# Reading a minibinder's interface with a restriction endonuclease S subunit

The surface this binder covers runs across strands, loops and short helices of restriction endonuclease subunit S from Pseudomonadota, mixing leucines and tyrosines with polar and charged groups. The binder is a 94-residue miniprotein that meets it with helices and loops.

Target sequence: MAKYKVYPEYKNSGVEWLGEVPEYWEIFSGKRIFQSLRIPAYKSDEQLAASQKYGVIPQSLMMLLNESKVMLALKGTESFRHVETNNFVISLRSFEGGIEYSQYTGCVSPAYTVLKNYKPISYGYYCYLLKCKPFISALQSSTDSLRDGKSINYEQFSALNLPLPSVQEQNEIAAFQKRS

Starting binder: MSEEELEEILKVTEEEIRELLKEGGLKNPRLIVVMARYVKRTAMKKHGKKQGEITKEELREAFLEFLKKYGIKYSEFIEFIKKFPKPPELRKLQ

A model of the two together, with the target as the first chain:
Amino acid sequence: MAKYKVYPEYKNSGVEWLGEVPEYWEIFSGKRIFQSLRIPAYKSDEQLAASQKYGVIPQSLMMLLNESKVMLALKGTESFRHVETNNFVISLRSFEGGIEYSQYTGCVSPAYTVLKNYKPISYGYYCYLLKCKPFISALQSSTDSLRDGKSINYEQFSALNLPLPSVQEQNEIAAFQKRS
Amino acid sequence: MSEEELEEILKVTEEEIRELLKEGGLKNPRLIVVMARYVKRTAMKKHGKKQGEITKEELREAFLEFLKKYGIKYSEFIEFIKKFPKPPELRKLQ
């Protein structure tokens, strides 16, 4: 296995789930990198849902693949949230599965949170980062399961600190992660 | 959704499917959403049902008819949808 790049200097990130990071990496709260969107669904938006196995896909397709017992929206999707390609979503499964990348444009249940990056990012990098075990554990720790059950909201996500390496470095890390 | 709205959506959706397939068959990930829309709304029209009333069996019937209409094998479709949980930069490293 090829070794990932070893950096000249490291610092304590001050973020428990990150540990040490390269000295020059910036660290930002989730709210500084991702905004929450509440754009109403368009009439033509296809209903989407998050699955751990297939990511964000059409709800009808999840039904066909036997990945969901949830039926198509009974009252239509008027109250649903618009989501676009390259958005991320916090879903009803995010407590266990992390935050999902959306390849597709459509709409999701109002129980979901739609996230759009403020800054240029590698979607591949954050696709891995926001689903890695350390991050999921951090989400779980920030969620008071005694009070909130197993739901993740934007307030909890937005308060977590995330690394923001250069976009080029994000792409290099994403490429390394795919090979591993 | 009125019957007129459903028919218009089906017409526009089918035109988009044909255009996307002309771009190289099962290549553009947008086909997945457009196909799902078409299949669902075809089932709604055929059975006179709202989307929440469509059974899995009715949806599967419409889906298999769609695949047959465009000469798409079920296995080809499944292979196609598996590519896209990952962002484009990850897919290119295959």
């Amino acid at each position: 296995m090829a070794k990932y790049k070893v950096y000249p200097e490291y610092k304590n990130s001050g973020v428990e789930w990150l540990g040490e990071v390269p000295e020059y990496w910036e660290i930002f709260s989730g709210k500084r990198i991702f905004q929450s969107l509440r754009i109403p669904a368009y009439k033509s938006d296809e209903q989407l849902a998050a699955s751990q196995k297939y990511g964000v896909i059409p709800q009808s397709l999840m039904m066909l693949l036997n990945e969901s017992k949830v039926m198509l929206a009974l009252k239509g999707t008027e109250s649903f949230r618009h989501v676009e390609t390259n958005n991320f979503v916090i879903s009803l499964r995010s407590f266990e599965g992390g935050i999902e990348y959306s390849q597709y444009t459509g709409c999701v249940s109002p129980a979901y949170t739609v996230l759009k990056n403020y800054k240029p990012i590698s979607y591949g990098y954050y696709c891995y980062l926001l689903k890695c075990k350390p991050f999921i554990s951090a989400l779980q720790s920030s969620t008071d399961s005694l009070r909130d059950g197993k739901s993740i909201n934007y307030e909890q996500f937005s308060a977590l600190n995330l690394p923001l390496p250069s976009v080029q470095e994000q792409n290099e890390i994403a490429a390394f992660q795919k090979r591993s | 959704m009125s019957e007129e709205e459903l028919e218009e959506i089906l017409k526009v959706t089918e035109e988009e499917i044909r255009e996307l397939l002309k771009e190289g068959g099962l290549k553009n990930p947008r086909l997945i959403v457009v196909m799902a829309r078409y299949v669902k709304r075809t089932a709604m029209k055929k059975h006179g049902k709202k989307q929440g009333e469509i059974t899995k069996e009715e949806l599967r019937e419409a889906f298999l008819e769609f695949l047959k209409k465009y000469g798409i094998k079920y296995s080809e479709f499944i292979e196609f949808i598996k590519k896209f949980p990952k962002p484009p930069e990850l897919r290119k490293l295959q």

All structures and binding effects here are computed, and none is measured in a laboratory. Each design makes swaps in the incumbent, the best binder so far, and is compared with it. Swaps always refer to the binder, and the target's residues are marked as such.

## 1. V33M+K86Q

Does V33M+K86Q weaken binding? No, it is predicted to strengthen it, and this design becomes the incumbent.

In helix 2, V33 rests against target E46 and Y104. The longer, flexible methionine keeps both and also reaches target L48 and P58, plausibly filling a nonpolar space. In the C-terminal loop, K86 only grazes target Y101 and Q103, whereas glutamine hydrogen-bonds to target Y128 and K178. Either swap could account for the gain.

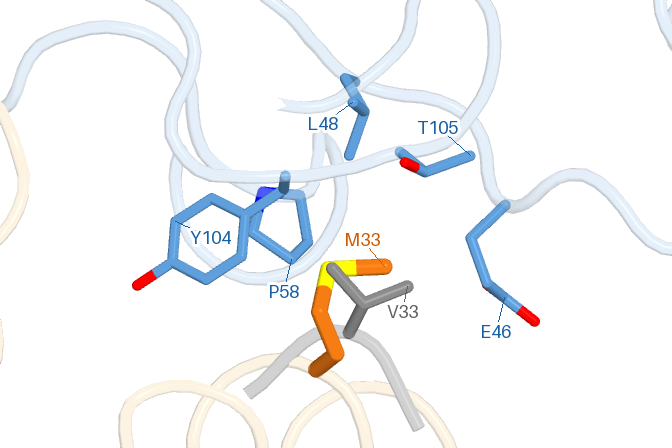
V33M beside target E46, L48, P58 and Y104, with the old side chain gray, the new one orange and target residues blue. The close-ups each come from a single predicted structure, whose polar contacts are dashed; some don't hold up in repeat predictions, and the text doesn't count them.

## 2. Y74V+F84H

Is binding lost with Y74V+F84H? Yes, predicted binding declines sharply, so the incumbent stays.

Y74 in helix 4 lies against target L65, and loop residue F84 against target Q103. Valine has much less reach than tyrosine, and histidine is more polar than phenylalanine. The variant cannot be placed reliably on the target, so lost aromatic packing is only a possible explanation.

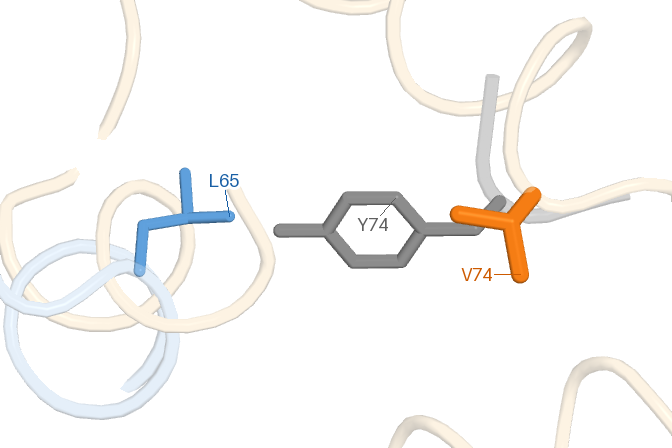
Y74V near target L65, with the variant laid onto the earlier pose.

## 3. R41Y+I81L

Does R41Y+I81L retain, exceed or fall short of the incumbent's binding? It exceeds it in the prediction and takes over as incumbent.

Position 41 in helix 2 makes no lasting target contact as either arginine or tyrosine. In helix 4, I81 touches target Y54, and leucine, branching farther from the backbone, adds target L61. Elsewhere, binder P29 gains a backbone hydrogen bond to target Y104, and binder P85 trades target Y54 and G55 for Y101. A snugger leucine is an appealing explanation, though an indirect effect of Y41 remains possible.

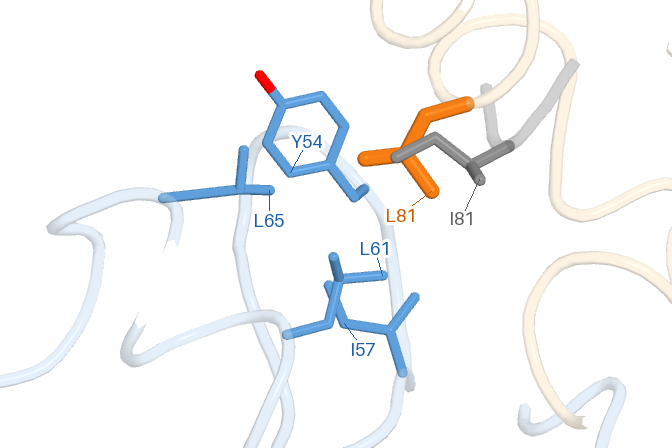
I81L among target Y54, I57, L61 and L65.

## 4. R37N+I78V

Is R37N+I78V beneficial, detrimental or neutral? Detrimental to predicted binding, so it is set aside.

R37 in helix 2 forms a salt bridge with target E46. Asparagine still touches that glutamate but has no charge to pair with it. In helix 4, I78 brushes target Y54 and L65, and valine brushes only the tyrosine. The missing charge pair is the more obvious suspect, although the swaps are not separated.

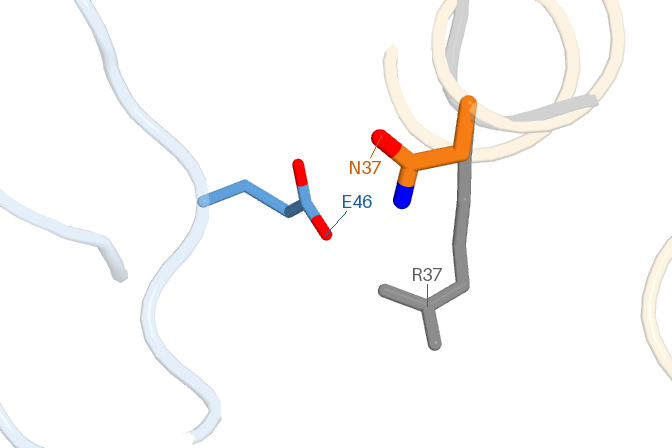
R37N next to target E46.

## 5. Q51E+R60K

Would Q51E+R60K hurt the binder's grip? No, predicted binding holds about steady, and the incumbent keeps its place.

Loop residue Q51 leans on target L72, while glutamate puts a negative charge near target E46. R60 in helix 3 hydrogen-bonds to the backbone of target L64, while lysine just skims target L64 and N66. Both changes look unfavorable, so the contacts do not explain the result. That hydrogen bond may be dispensable.

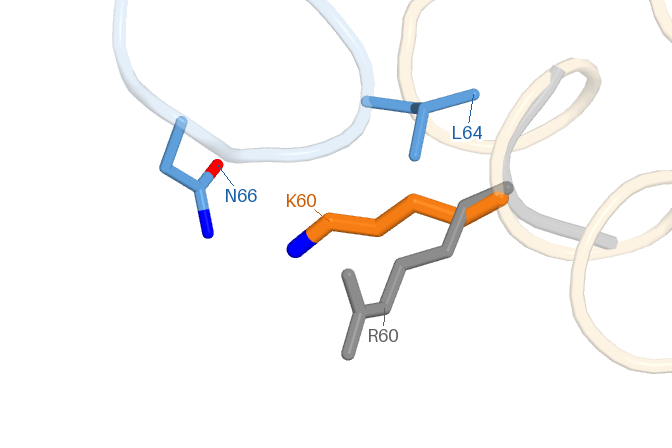
R60K alongside target L64 and N66.

## 6. R37H+E89L

Does R37H+E89L weaken binding? Yes, by a large predicted margin, and neither swap is kept.

Histidine at 37 hydrogen-bonds to target E46 but, being mostly uncharged, gives up the salt bridge. Loop residue E89 nestles against target S122, Y123 and N171 and hydrogen-bonds to the backbone of target Y123 and G124. A carboxylate suits exposed backbone NH groups at the start of a helix, as here. Leucine cannot accept those bonds and keeps only target N171. Both losses may contribute.

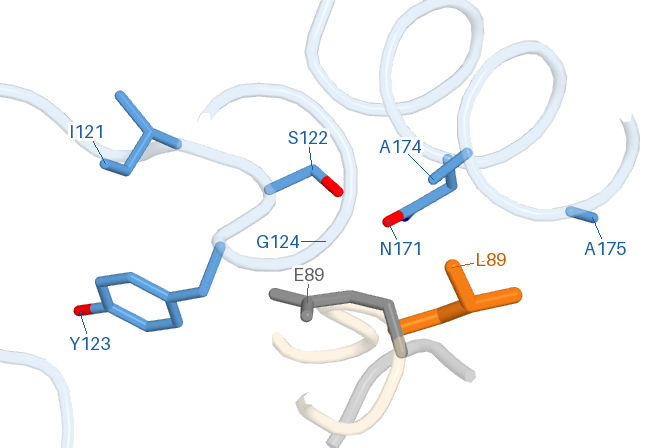
E89L near target S122, Y123, G124 and N171.

## 7. P87V+P88G

Is binding lost with P87V+P88G? Yes, the modelled binding declines, leaving the incumbent in place.

In the C-terminal loop, P87 sits against target Y101, Y123, G124 and C127, and P88 against target Y123. Valine retains only target Y101, and glycine makes no consistent contact. Proline rings fit well against aromatic faces and stiffen a backbone, so this pair of swaps probably costs both fit and rigidity.

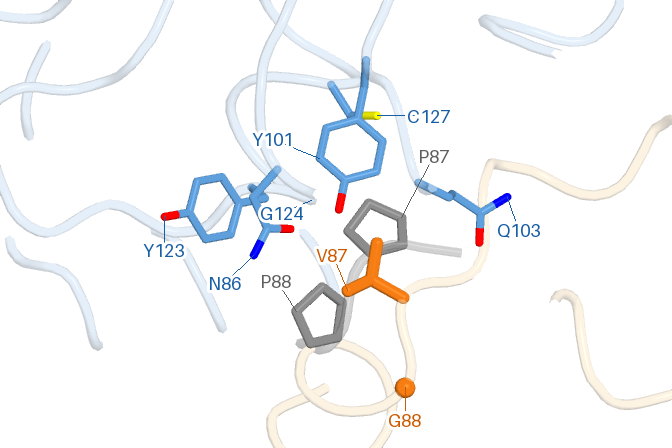
P87V+P88G with target Y101, Y123, G124 and C127.

## 8. L59K+F77Y

Does L59K+F77Y retain, exceed or fall short of the incumbent's binding? It is predicted to fall far short and is dropped.

L59 in helix 3 fits against target S60, M63 and L64, and F77 in helix 4 against target L61. The swaps bring a charge and a hydroxyl to this largely oily surface, where neither may find a partner to replace water. That remains an inference, since no trustworthy bound arrangement emerges.

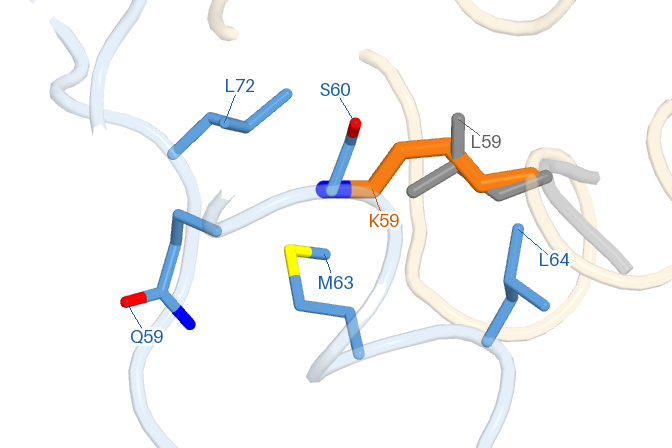
L59K by target S60, M63 and L64, with the variant laid onto the earlier pose.

## 9. F63Q+Q86L

Is F63Q+Q86L beneficial, detrimental or neutral? Strongly detrimental in the prediction, so the incumbent stands.

F63 in helix 3 covers target L64. Glutamine still touches it, but an amide is a poorer match for leucine than an aromatic ring is. Q86, which in this incumbent makes a backbone hydrogen bond to target Q103, becomes a leucine lying against target K178. Binder K56, R60 and Y74 also lose contacts along the target's M63–L65 stretch, suggesting that the helices settle differently.

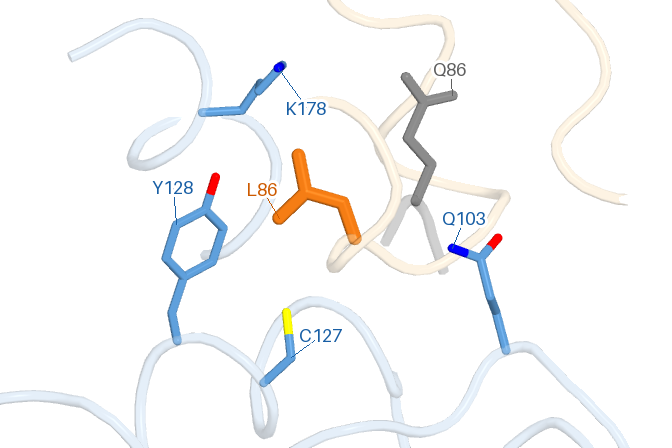
Q86L amid target Q103, C127, Y128 and K178.

## 10. P29S+R60L

Would P29S+R60L hurt the binder's grip? Yes, predicted binding weakens greatly, and the swaps are discarded.

P29 in helix 2 presses against target Q103 and Y104, with a backbone hydrogen bond to the latter. Serine lacks its rigid ring, and leucine at 60 cannot make arginine's side-chain hydrogen bond. The variant's position on the target is uncertain. Design 5 tolerates losing that arginine bond, so the lost proline or leucine's nonpolar character may matter more.

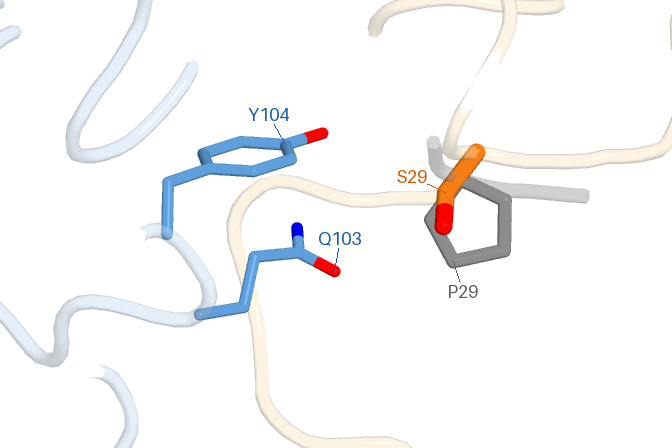
P29S beside target Q103 and Y104.

## 11. I54Q+F77W

Does I54Q+F77W weaken binding? Yes, the computed drop is large, and the incumbent remains.

Loop residue I54 has only glancing contact with target M63 and M71, so a polar glutamine might disturb the binder's own packing more than the interface. Tryptophan at 77 may be too bulky beside target L61. Without a dependable model of the complex, neither idea can be confirmed.

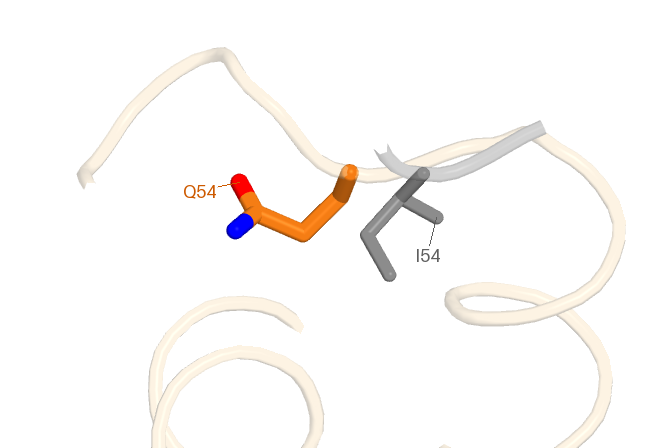
I54Q, with no target residue close enough to be drawn.

## 12. Q86K+P88A

Is binding lost with Q86K+P88A? Yes, it is expected to decline, so Q86 and P88 stay.

Restoring the original lysine removes the backbone hydrogen bond to target Q103 and leaves a faint contact with target Y128. Alanine, like glycine in design 7, fails to keep P88's contact with target Y123. Binder P85 and E89 lose contacts too, hinting at a loosened loop.

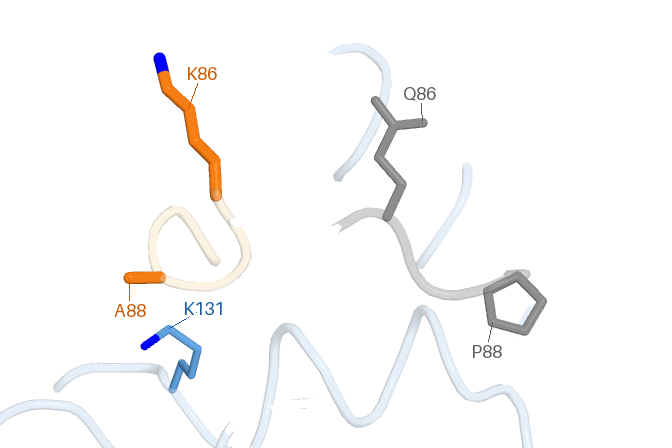
Q86K+P88A near target K131, with the old binder laid onto the new pose.

## 13. L59Q+F63L

Does L59Q+F63L retain, exceed or fall short of the incumbent's binding? It falls far short in the prediction and is not adopted.

Both helix 3 residues normally lie against target L64, with L59 also meeting target S60 and M63. Glutamine adds polarity, and leucine supplies less surface than phenylalanine. No credible docking results. Together with designs 8 and 9, this suggests that the patch needs full nonpolar coverage.

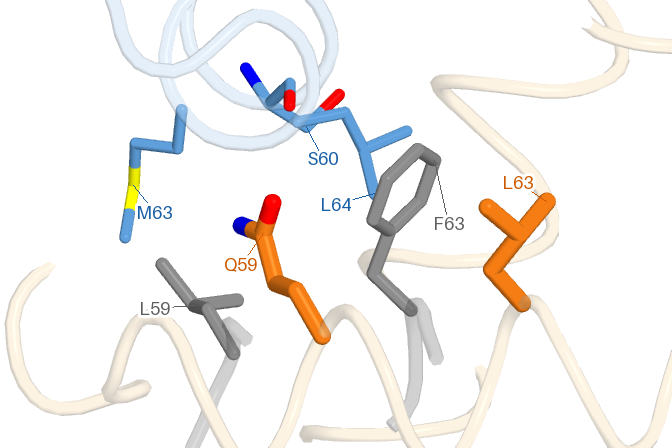
L59Q+F63L facing target S60, M63 and L64.

## 14. R60Y+P87W

Is R60Y+P87W beneficial, detrimental or neutral? Heavily detrimental to modelled binding, and the incumbent is unchanged.

Tyrosine at 60 trades the hydrogen bond to target L64's backbone for a light touch. Tryptophan at 87 holds none of proline's contacts with target Y101, Y123, G124 and C127, and the binder shifts on the target. The large ring probably does not fit where the compact proline does.

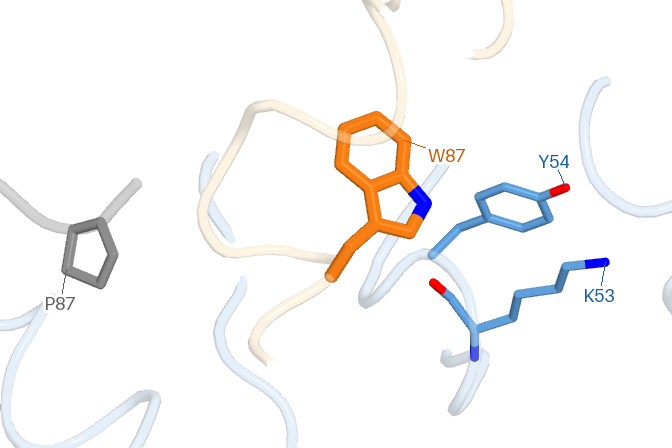
P87W with target K53 and Y54, the old binder laid onto the new pose.

## 15. A36N+L90A

Would A36N+L90A hurt the binder's grip? Yes, it is predicted to weaken it, so neither swap carries forward.

A36 in helix 2 touches target P58. Asparagine keeps that contact, reaches target L61 and hydrogen-bonds to target E46 and S60. Loop residue L90 lies among target G124, Y128, A174 and K178, whereas alanine scarcely reaches G124 and K178. Losing leucine's bulk may outweigh the new bonds, or asparagine may itself crowd the interface.

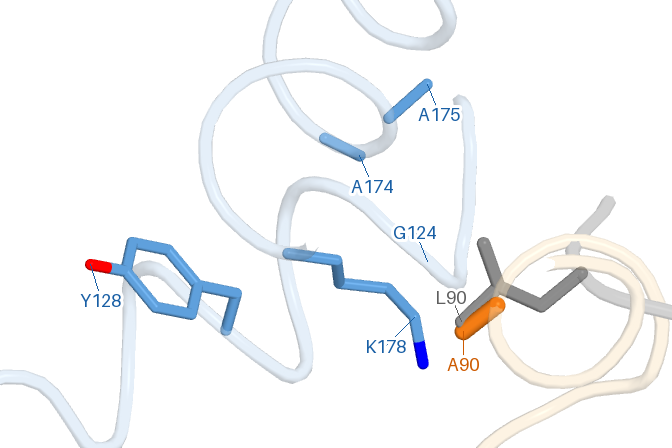
L90A among target G124, Y128, A174 and K178.

## 16. P29A+E89L

Does P29A+E89L weaken binding? Yes, predicted binding falls, and the incumbent holds.

Alanine at 29 preserves the backbone hydrogen bond to target Y104 but loses the ring's packing against target Q103 and Y104. Leucine at 89 again gives up glutamate's hydrogen bonds, this time making no stable contact. E89L is shared with design 6, which points toward the glutamate's importance without isolating it.

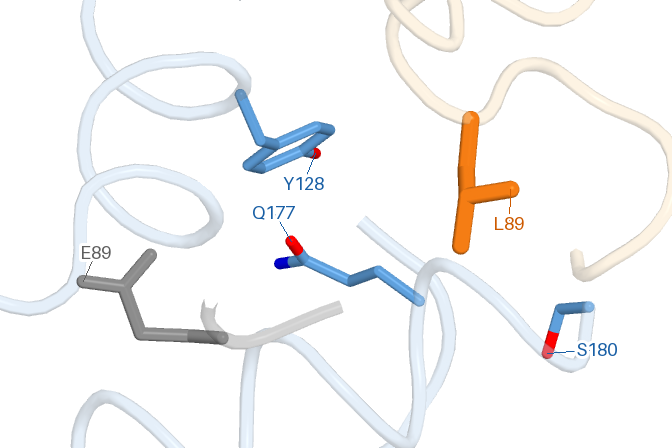
E89L with target Y128, Q177 and S180, the old binder laid onto the new pose.

## What this target wants

The best binder is design 3, carrying V33M+R41Y+I81L+K86Q. Its predicted binding is far better than the starting binder's, and its interface is modelled with confidence.

Final binder: MSEEELEEILKVTEEEIRELLKEGGLKNPRLIMVMARYVKYTAMKKHGKKQGEITKEELREAFLEFLKKYGIKYSEFIEFLKKFPQPPELRKLQ

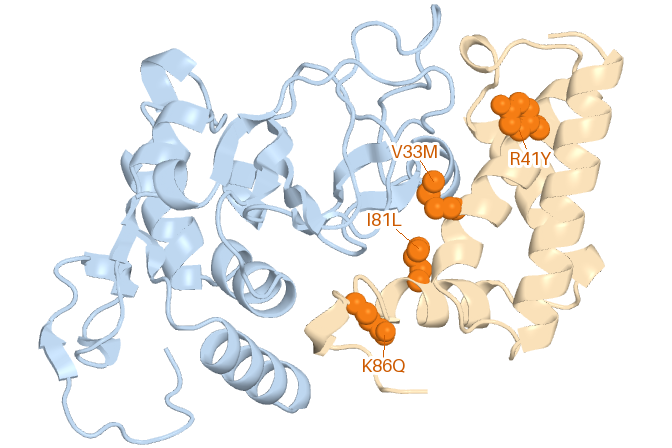
The whole final complex, with the target pale blue, the binder pale orange and side chains that differ from the start as orange spheres.

Because the swaps come in pairs, preferences at single positions are inferences.

Over target Y54 and L61–L65, the predictions favor well-fitted hydrophobic side chains: binder L59, F63, Y74, F77 and L81. In helix 2, they favor P29 against target Y104, a long nonpolar M33 reaching target L48 and P58, and positive charge at 37 opposite target E46.

In the binder's C-terminal loop, they favor glutamine at 86, compact and rigid prolines at 87 and 88 by target Y123, a hydrogen-bond acceptor such as E89 at the target's Y123–G124 backbone, and a substantial nonpolar L90 near target Y128 and A174. Binder positions 51 and 60 tolerate glutamate and lysine together.

The predictions argue against polar groups at 59, 63 or 77, tryptophan at 77 or 87, leucine at 89, and trimming the side chains at 29, 74, 88 or 90.